A phenylalanine at the very end of the target chain marks the binding site, which combines hydrophobic side chains, exposed backbone and a few arginines. The target is a DUF4402 domain-containing protein, and the binder is a 70-residue minibinder that meets it with two helices. All structures and binding outcomes here are computed predictions, and none comes from an assay.

Target sequence: MRKLIATLAALMLLAPAAAEARTYGATTLTLDPGAVAALTGLGVTPAPIAPAAATPDGALAFPITNKPFGALLSGTIRHSGGISLTAGATTVKLETFWIDPMRRQLTALVGGARVPILALDFSRTRVGLGGGTLRLGPVGGSLTAVAAGALDSAFGLAPGTIPPGLKLGDATVRYRLF

Starting binder sequence: SDEEARENREMMRVIREMIRELERELRELERALEEGDGDSEELREMIRIVRELIEELEKDLEELERELAQ

Modelled complex:
């Protein structure tokens, strides 16, 4: 018991900490309960890919990796980590999320290719600024036709099983400006 | 289209809210610099950051206004 605890502590001390990666805040994604139910009914289990992590309240947090200059609305808000989707022996990884507000789009790397994943909805979005952090949310996210089709294909589902436009959830961006 | 126009107006509202928040922060930072509250070099950098972001957002707002006028 003591040897395992000491070994784990030593590994934690030697491992590169997430703090070595520069972060400029985080975006949290709160999944829509209907979307969770639909995915669960299809046998699909989502999980965070490090350095993304579940929050205590069940959302997923993705560190922001780029400075805000040229990124807010005229560029992309870029993140590390991702989400894995697993059904049976098949896992699809969605990594390196970019939010492009002017295109109203969130993209991810899937198998090395950048794919539009979510159409973004700013109709309910509010803005706050405090402690040097800009808060932007909620931003609604609904599955694109491209992503829905890719997921159907990857999981061997009939085309149209995962509906394009499925509301996946709401994101809140907390961008550290200084 | 009507949908595109609505989406552009929604984004313009968000941009205006961002500018308003940043302008308020800018005034607070300028006041702190004038009063000597805190590290002047840090305050000047924060002021530069905020001014640059406001300028970027004003350009984005102008672009959306042009698109809406079409």
């Amino acid at each position: 018991m003591r040897k395992l605890i000491a070994t784990l502590a030593a590994l934690m001390l030697l491992a590169p900490a997430a703090a070595e990666a520069r972060t400029y805040g985080a975006t949290t994604l709160t999944l829509d309960p209907g979307a969770v139910a639909a995915l669960t009914g299809l046998g699909v289990t989502p999980a965070p890919i490090a350095p993304a992590a579940a929050t205590p309240d069940g959302a997923l947090a993705f560190p922001i990796t780029n400075k805000p200059f040229g990124a807010l609305l005229s560029g992309t808000i870029r993140h590390s980590g991702g989400i894995s989707l697993t059904a049976g022996a098949t896992t699809v990884k969605l990594e390196t999320f970019w939010i492009d507000p002017m295109r109203r789009q969130l993209t991810a790397l899937v198998g090395g290719a950048r794919v539009p994943i979510l159409a973004l909805d700013f109709s309910r979005t509010r803005v706050g600024l405090g402690g040097g952090t800009l808060r932007l949310g909620p931003v609604g996210g609904s599955l694109t036709a491209v992503a829905a089709g890719a997921l159907d294909s990857a999981f061997g589902l009939a085309p149209g099983t995962i509906p394009p436009g499925l509301k996946l959830g709401d994101a809140t961006v907390r961008y550290r400006l200084f | 289209s009507d949908e595109e126009a609505r989406e552009n107006r929604e984004m313009m509202r968000v941009i205006r809210e961002m500018i308003r928040e940043l302008e308020r922060e800018l005034r607070e930072l300028e006041r702190a610099l004038e009063e000597g509250d805190g590290d002047s070099e840090e305050l000047r950098e924060m002021i530069r950051i905020v001014r640059e972001l406001i300028e970027e957002l004003e350009k984005d707002l102008e672009e959306l206004e042009r698109e809406l006028a079409q």

Binder helix 1 runs along target residues Asp121 to Leu129. Helix 2 faces the target loop from Pro68 to Ser74 and the terminal Phe178. Each trial changes the parent sequence, meaning the best design so far.

## Trial 1: M18Y

With M18Y, the binder is predicted to hold the target less firmly. Met18, on binder helix 1, nestles among target Leu73, Val127, Leu134 and Leu136. Tyrosine keeps Val127 and Leu134 and reaches target Leu72, but loses Leu73 and Leu136. A rigid ring with a polar tip probably fits this hydrophobic pocket less well than flexible methionine, which stays.

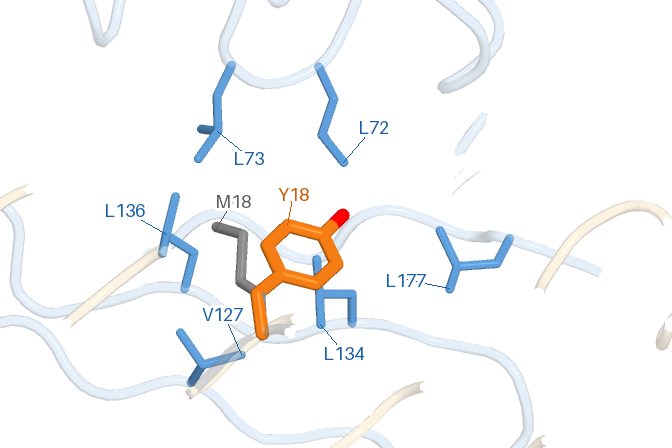
M18Y is shown with the old side chain in gray, the new one in orange, and target residues including Leu73, Val127, Leu134 and Leu136 in blue. Dashes in these pictures mark polar contacts in a single prediction; a bond that most other predictions lack is treated as absent in the text.

## Trial 2: M46W

With M46W, computed binding comes out weaker than for the parent sequence. Both side chains rest against target Phe178 from binder helix 2, so the contacts do not explain the loss. The bulky indole may be harder to accommodate. The change is dropped.

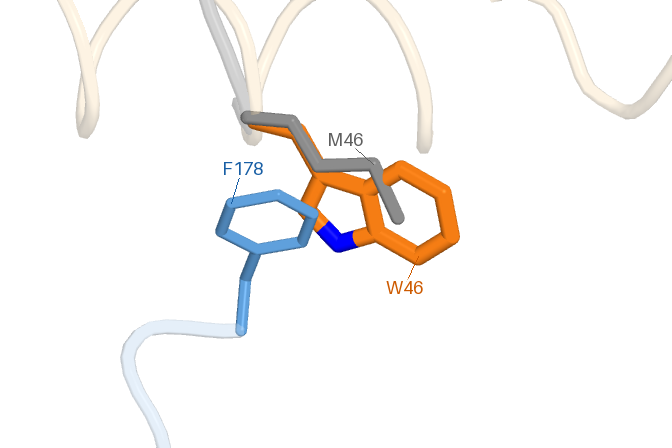
M46W is shown beside target Phe178.

## Trial 3: E17I

Of the parent sequence and the E17I variant, the better predicted binder is the parent. Glu17, on binder helix 1, forms a salt bridge with target Arg126 and both touches target Val127 and hydrogen-bonds to its backbone. Isoleucine keeps only the nonpolar contact. Binder Leu22 gains target Leu129 while binder Glu21 loses Val127, but the missing polar bonds are the likely cost. Glu17 stays.

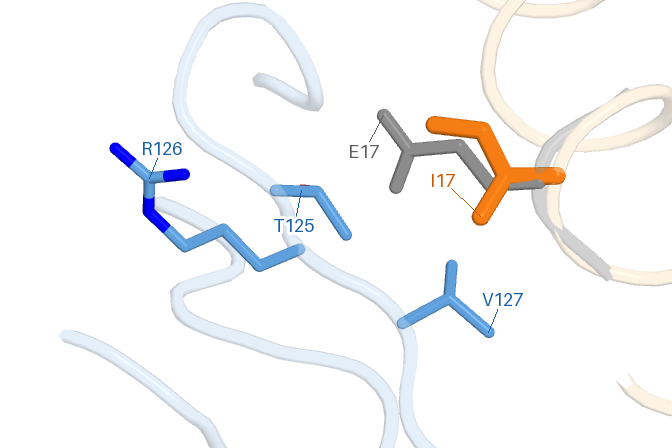
E17I is shown with target Thr125, Arg126 and Val127.

## Trial 4: E21F

E21F is expected to make the binder less potent at binding than the parent sequence. Glu21, on binder helix 1, lies against target Val127 and Gly128, whereas phenylalanine touches Val127 and Leu129. Reaching a hydrophobic neighbor apparently does not make up for replacing a slender polar side chain along this strand. The change is discarded.

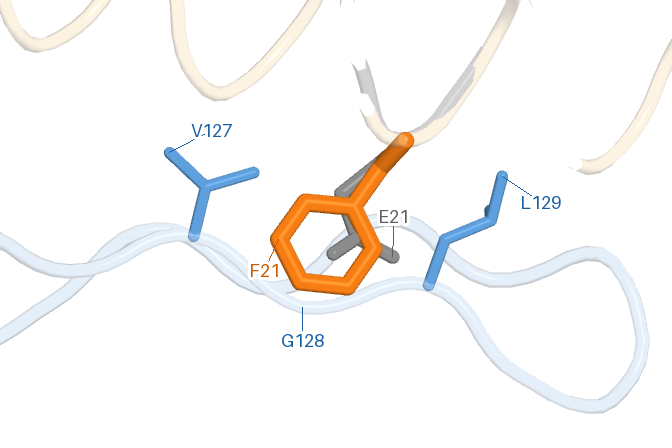
E21F is shown with target Val127, Gly128 and Leu129.

## Trial 5: L57A

Once L57A is introduced, modelled binding is neither appreciably tighter nor weaker. Leu57, on binder helix 2, contacts target Leu73, while alanine makes no lasting contact. Binder Met18 also loses target Leu136. Neither contact seems essential here, and the parent sequence is kept.

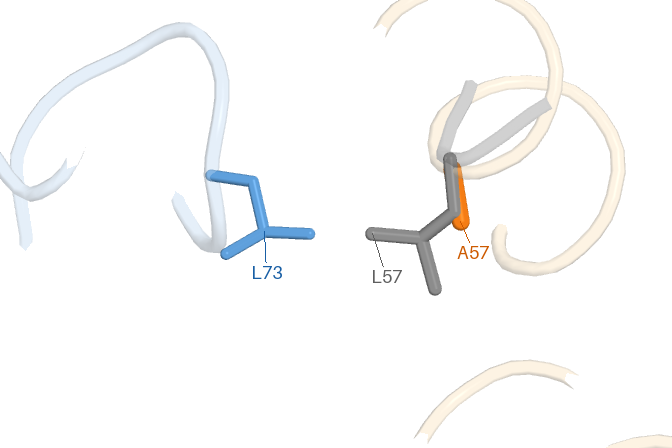
L57A is shown beside target Leu73.

## Trial 6: M18L

The predicted outcome of M18L for target engagement is a loss. Leucine retains target Leu73, Val127 and Leu134 and adds Leu72 but, like tyrosine, misses Leu136. Since that contact disappears without penalty in trial 5, the overall fit of an unbranched side chain may matter more than any single partner. The binder keeps Met18.

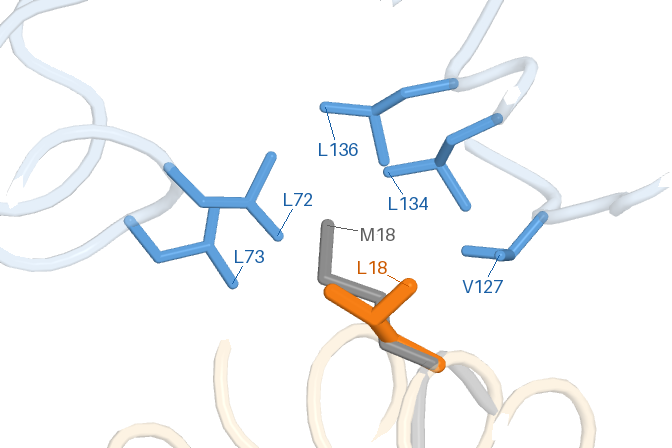
M18L is shown among target Leu72, Leu73, Val127, Leu134 and Leu136.

## Trial 7: V14R

With V14R, the binder is predicted to hold the target far less firmly. Val14, on binder helix 1, sits against target Thr125. The variant cannot be placed reliably on the target, so its contacts are unknown. A long, charged side chain plausibly lacks room where the helix approaches the target backbone. Val14 stays.

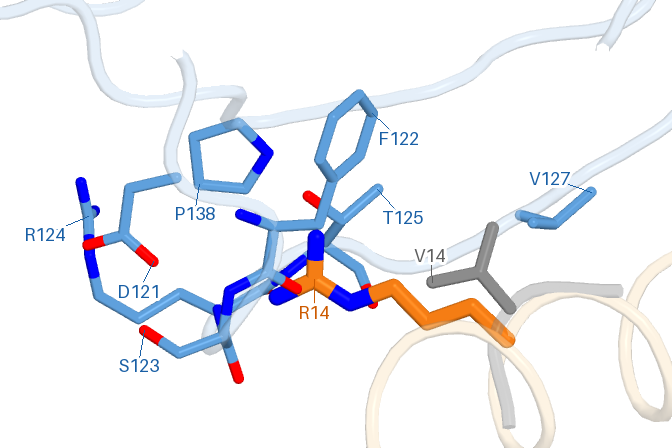
The V14R variant is laid onto the parent's pose, near target Phe122, Ser123, Arg124 and Thr125.

## Trial 8: E56G

With E56G, computed binding comes out stronger than for the parent sequence. Glu56, on binder helix 2, hydrogen-bonds to the backbone of target Gly70. Glycine only grazes that residue, and binder Ile49 loses target Phe69. Lost contacts do not explain a gain, though removing the side chain may relieve crowding or avoid burying a charge against the loop. E56G is carried forward.

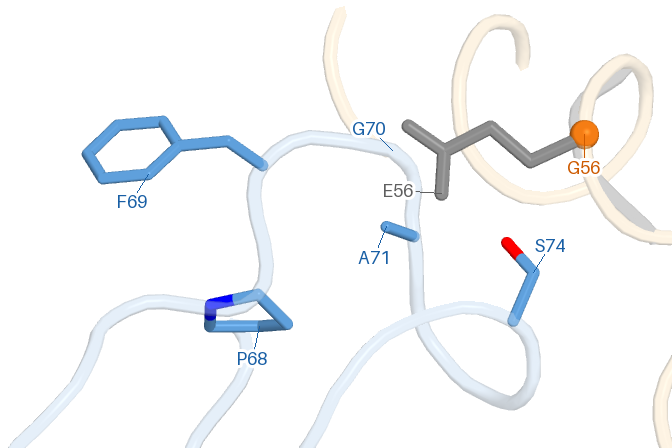
E56G is shown with target Pro68, Phe69, Gly70, Ala71 and Ser74.

## Trial 9: D60F

Between the parent sequence and the D60F variant, the prediction favors the parent. Asp60, on binder helix 2, lightly brushes target Leu73, Ser74 and Met102. Phenylalanine finds no stable partner, and binder Ile15 loses target Leu73. The ring may disturb nearby packing while adding none of its own, and the change is dropped.

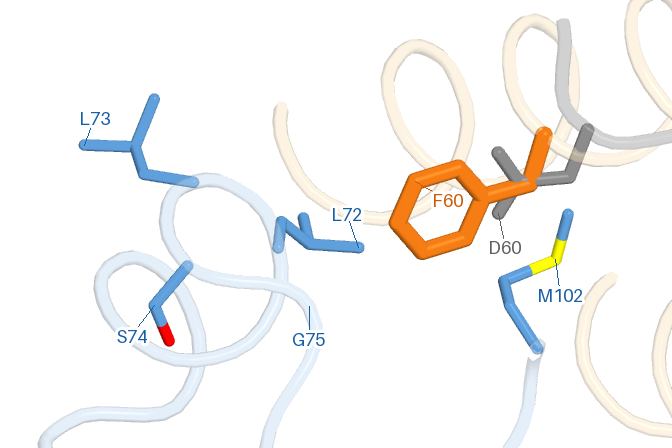
D60F is shown near target Leu73, Ser74 and Met102.

## Trial 10: E17K

E17K is expected to leave the binder far less potent at binding than the parent sequence. The salt bridge to target Arg126 and the contacts with Val127 give way to a hydrogen bond to the backbone of target Thr125, and the binder shifts. Binder Glu21 takes over the bonds to Arg126 and Val127, and binder Val14 gains target Phe122. However, binder Glu10 and Met11 lose target Ser123 and Pro101, respectively, and binder Arg13 loses its hydrogen bond to Phe122.

Together with E17I, this suggests that Arg126 wants an acidic partner, best supplied from position 17. Glu17 stays.

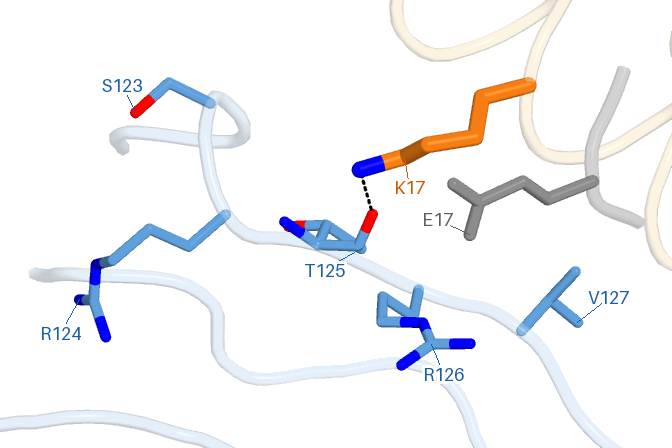
E17K is shown with target Ser123 through Val127.

## Trial 11: M46K

Once M46K is introduced, the design becomes a tighter binder in the prediction. Lysine lies against target Phe178 as methionine does, while binder Ile49 loses its contact with that ring. Tryptophan also touches Phe178, so contact alone cannot account for the difference. Lysine's slim chain may preserve packing while its charge favors the aromatic ring or the target's terminal carboxylate, though this is an inference. M46K joins E56G in the parent sequence.

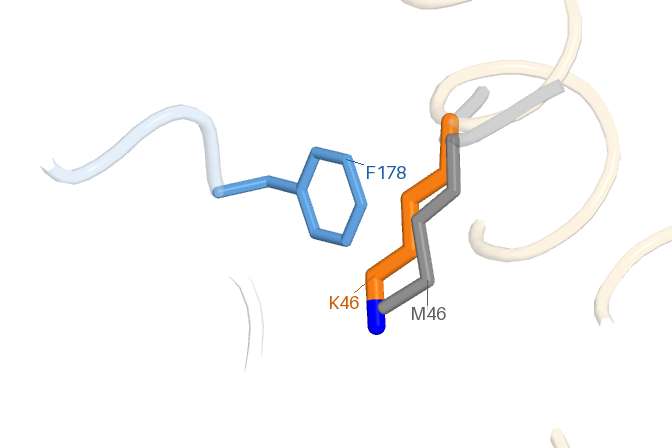
M46K is shown beside target Phe178.

## Trial 12: L22T

The computed effect of L22T on target engagement is a loss. Leu22, on binder helix 1, skims target Leu129 and Leu177, and threonine keeps only the faint Leu129 contact. Binder Met18 also loses target Leu136, and binder Glu21 no longer packs against Leu129. Leucine may support its neighbors better than the smaller, polar threonine, which is also less suited to a helix. Leu22 stays.

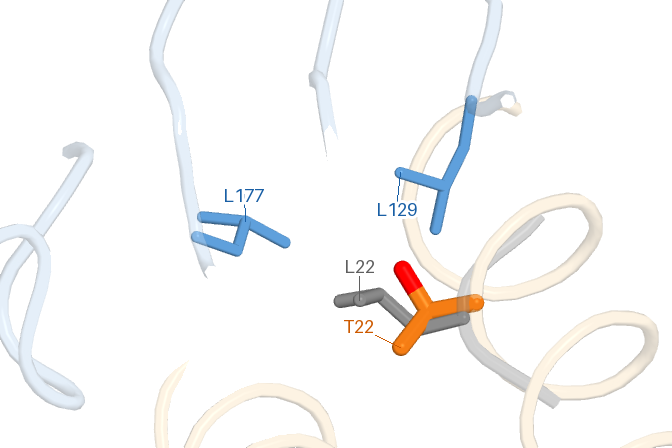
L22T is shown with target Leu129 and Leu177.

## Trial 13: E10D

With E10D, the binder is predicted to hold the target about as firmly. At this helix 1 position, either acid touches target Ser123 and sits near the negative charge of target Asp121. Binder Glu21 loses its packing against target Leu129 at no evident cost. The parent sequence stands.

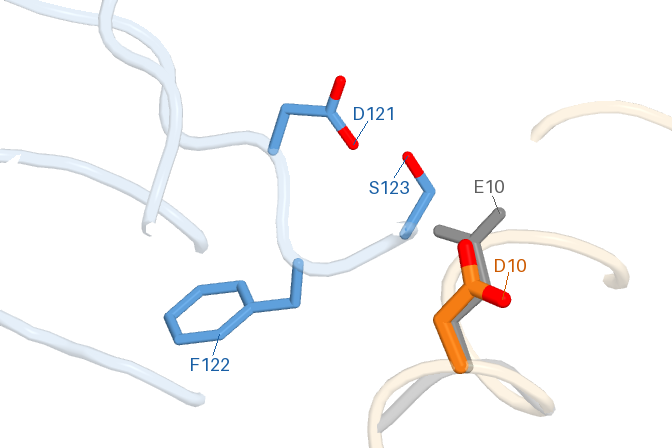
E10D is shown with target Asp121, Phe122 and Ser123.

## Trial 14: E10V

With E10V, modelled binding comes out about equal to that of the parent sequence. Valine removes the like charge near target Asp121 and touches target Phe122 as well as Ser123. Binder Ile49 regains target Phe178, while binder Asn8 loses a hydrogen bond to target Arg104. These effects may cancel, or the repulsion may simply be minor. Glu10 is retained.

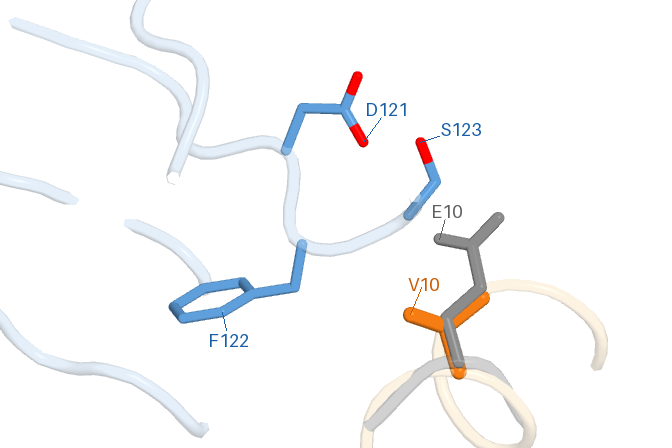
E10V is shown with target Asp121, Phe122 and Ser123.

## Trial 15: R48W

Of the parent sequence and the R48W variant, neither is clearly the better predicted binder. Neither arginine nor tryptophan makes a persistent target contact from this helix 2 position, which suggests it lies outside the interface. Binder Ile49 regains target Phe178 without apparent benefit. The change is not adopted.

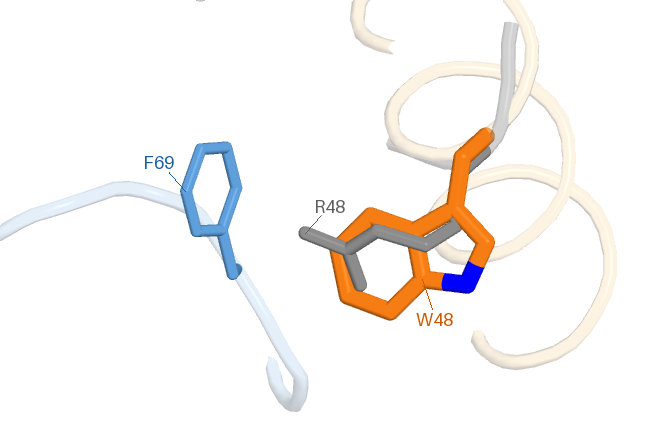
R48W is shown with target Phe69.

## Trial 16: E52N

E52N is expected to leave the binder about as potent at binding as the parent sequence. Glu52, on binder helix 2, leans on target Phe69, while the shorter asparagine only brushes Phe69 and Gly70. That packing seems to contribute little, and the parent sequence stands.

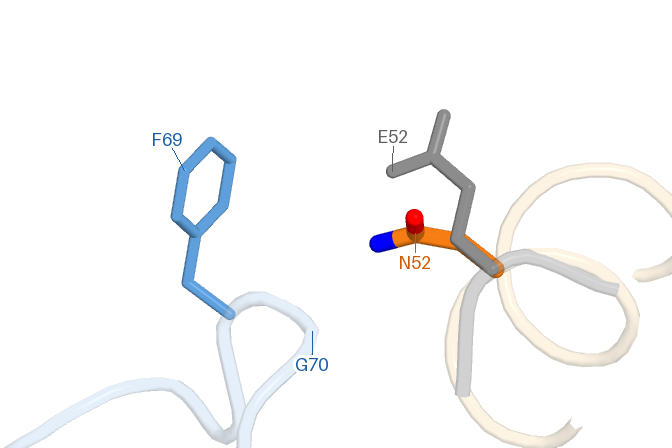
E52N is shown with target Phe69 and Gly70.

## The resulting design

The best design is M46K/E56G. It is predicted to bind far better than the starting binder, and its interface is modelled with confidence.

Final binder sequence: SDEEARENREMMRVIREMIRELERELRELERALEEGDGDSEELREKIRIVRELIEGLEKDLEELERELAQ

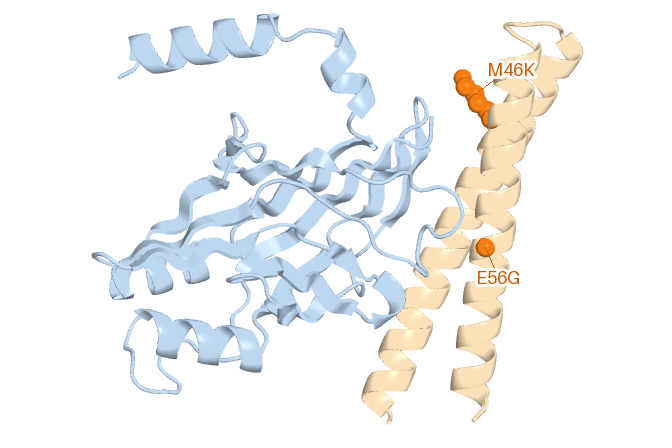
The final complex has the target in pale blue and the binder in pale orange, with orange spheres marking the M46K/E56G changes.

## What this target wants

The predictions favor an interface anchored by binder helix 1. It needs a compact side chain such as Val14 against target Thr125, acidic Glu17 for target Arg126 and the Val127 backbone, and flexible, hydrophobic Met18 in the leucine-rich pocket. Binder Glu21 and Leu22 are preferred to the replacements tried. Binder Arg13 hydrogen-bonds to the target backbone and binder Met11 meets target Pro101 and Phe122, though neither is tested.

On helix 2, the predictions favor lysine at 46 beside target Phe178 and glycine at 56 opposite target Gly70. Binder positions 10, 48, 52 and 57 tolerate the changes tried without gaining from them. The predictions argue against tyrosine or leucine at 18, against aromatic bulk at 21, 46 or 60, and most strongly against a long, positively charged side chain at 14 or 17.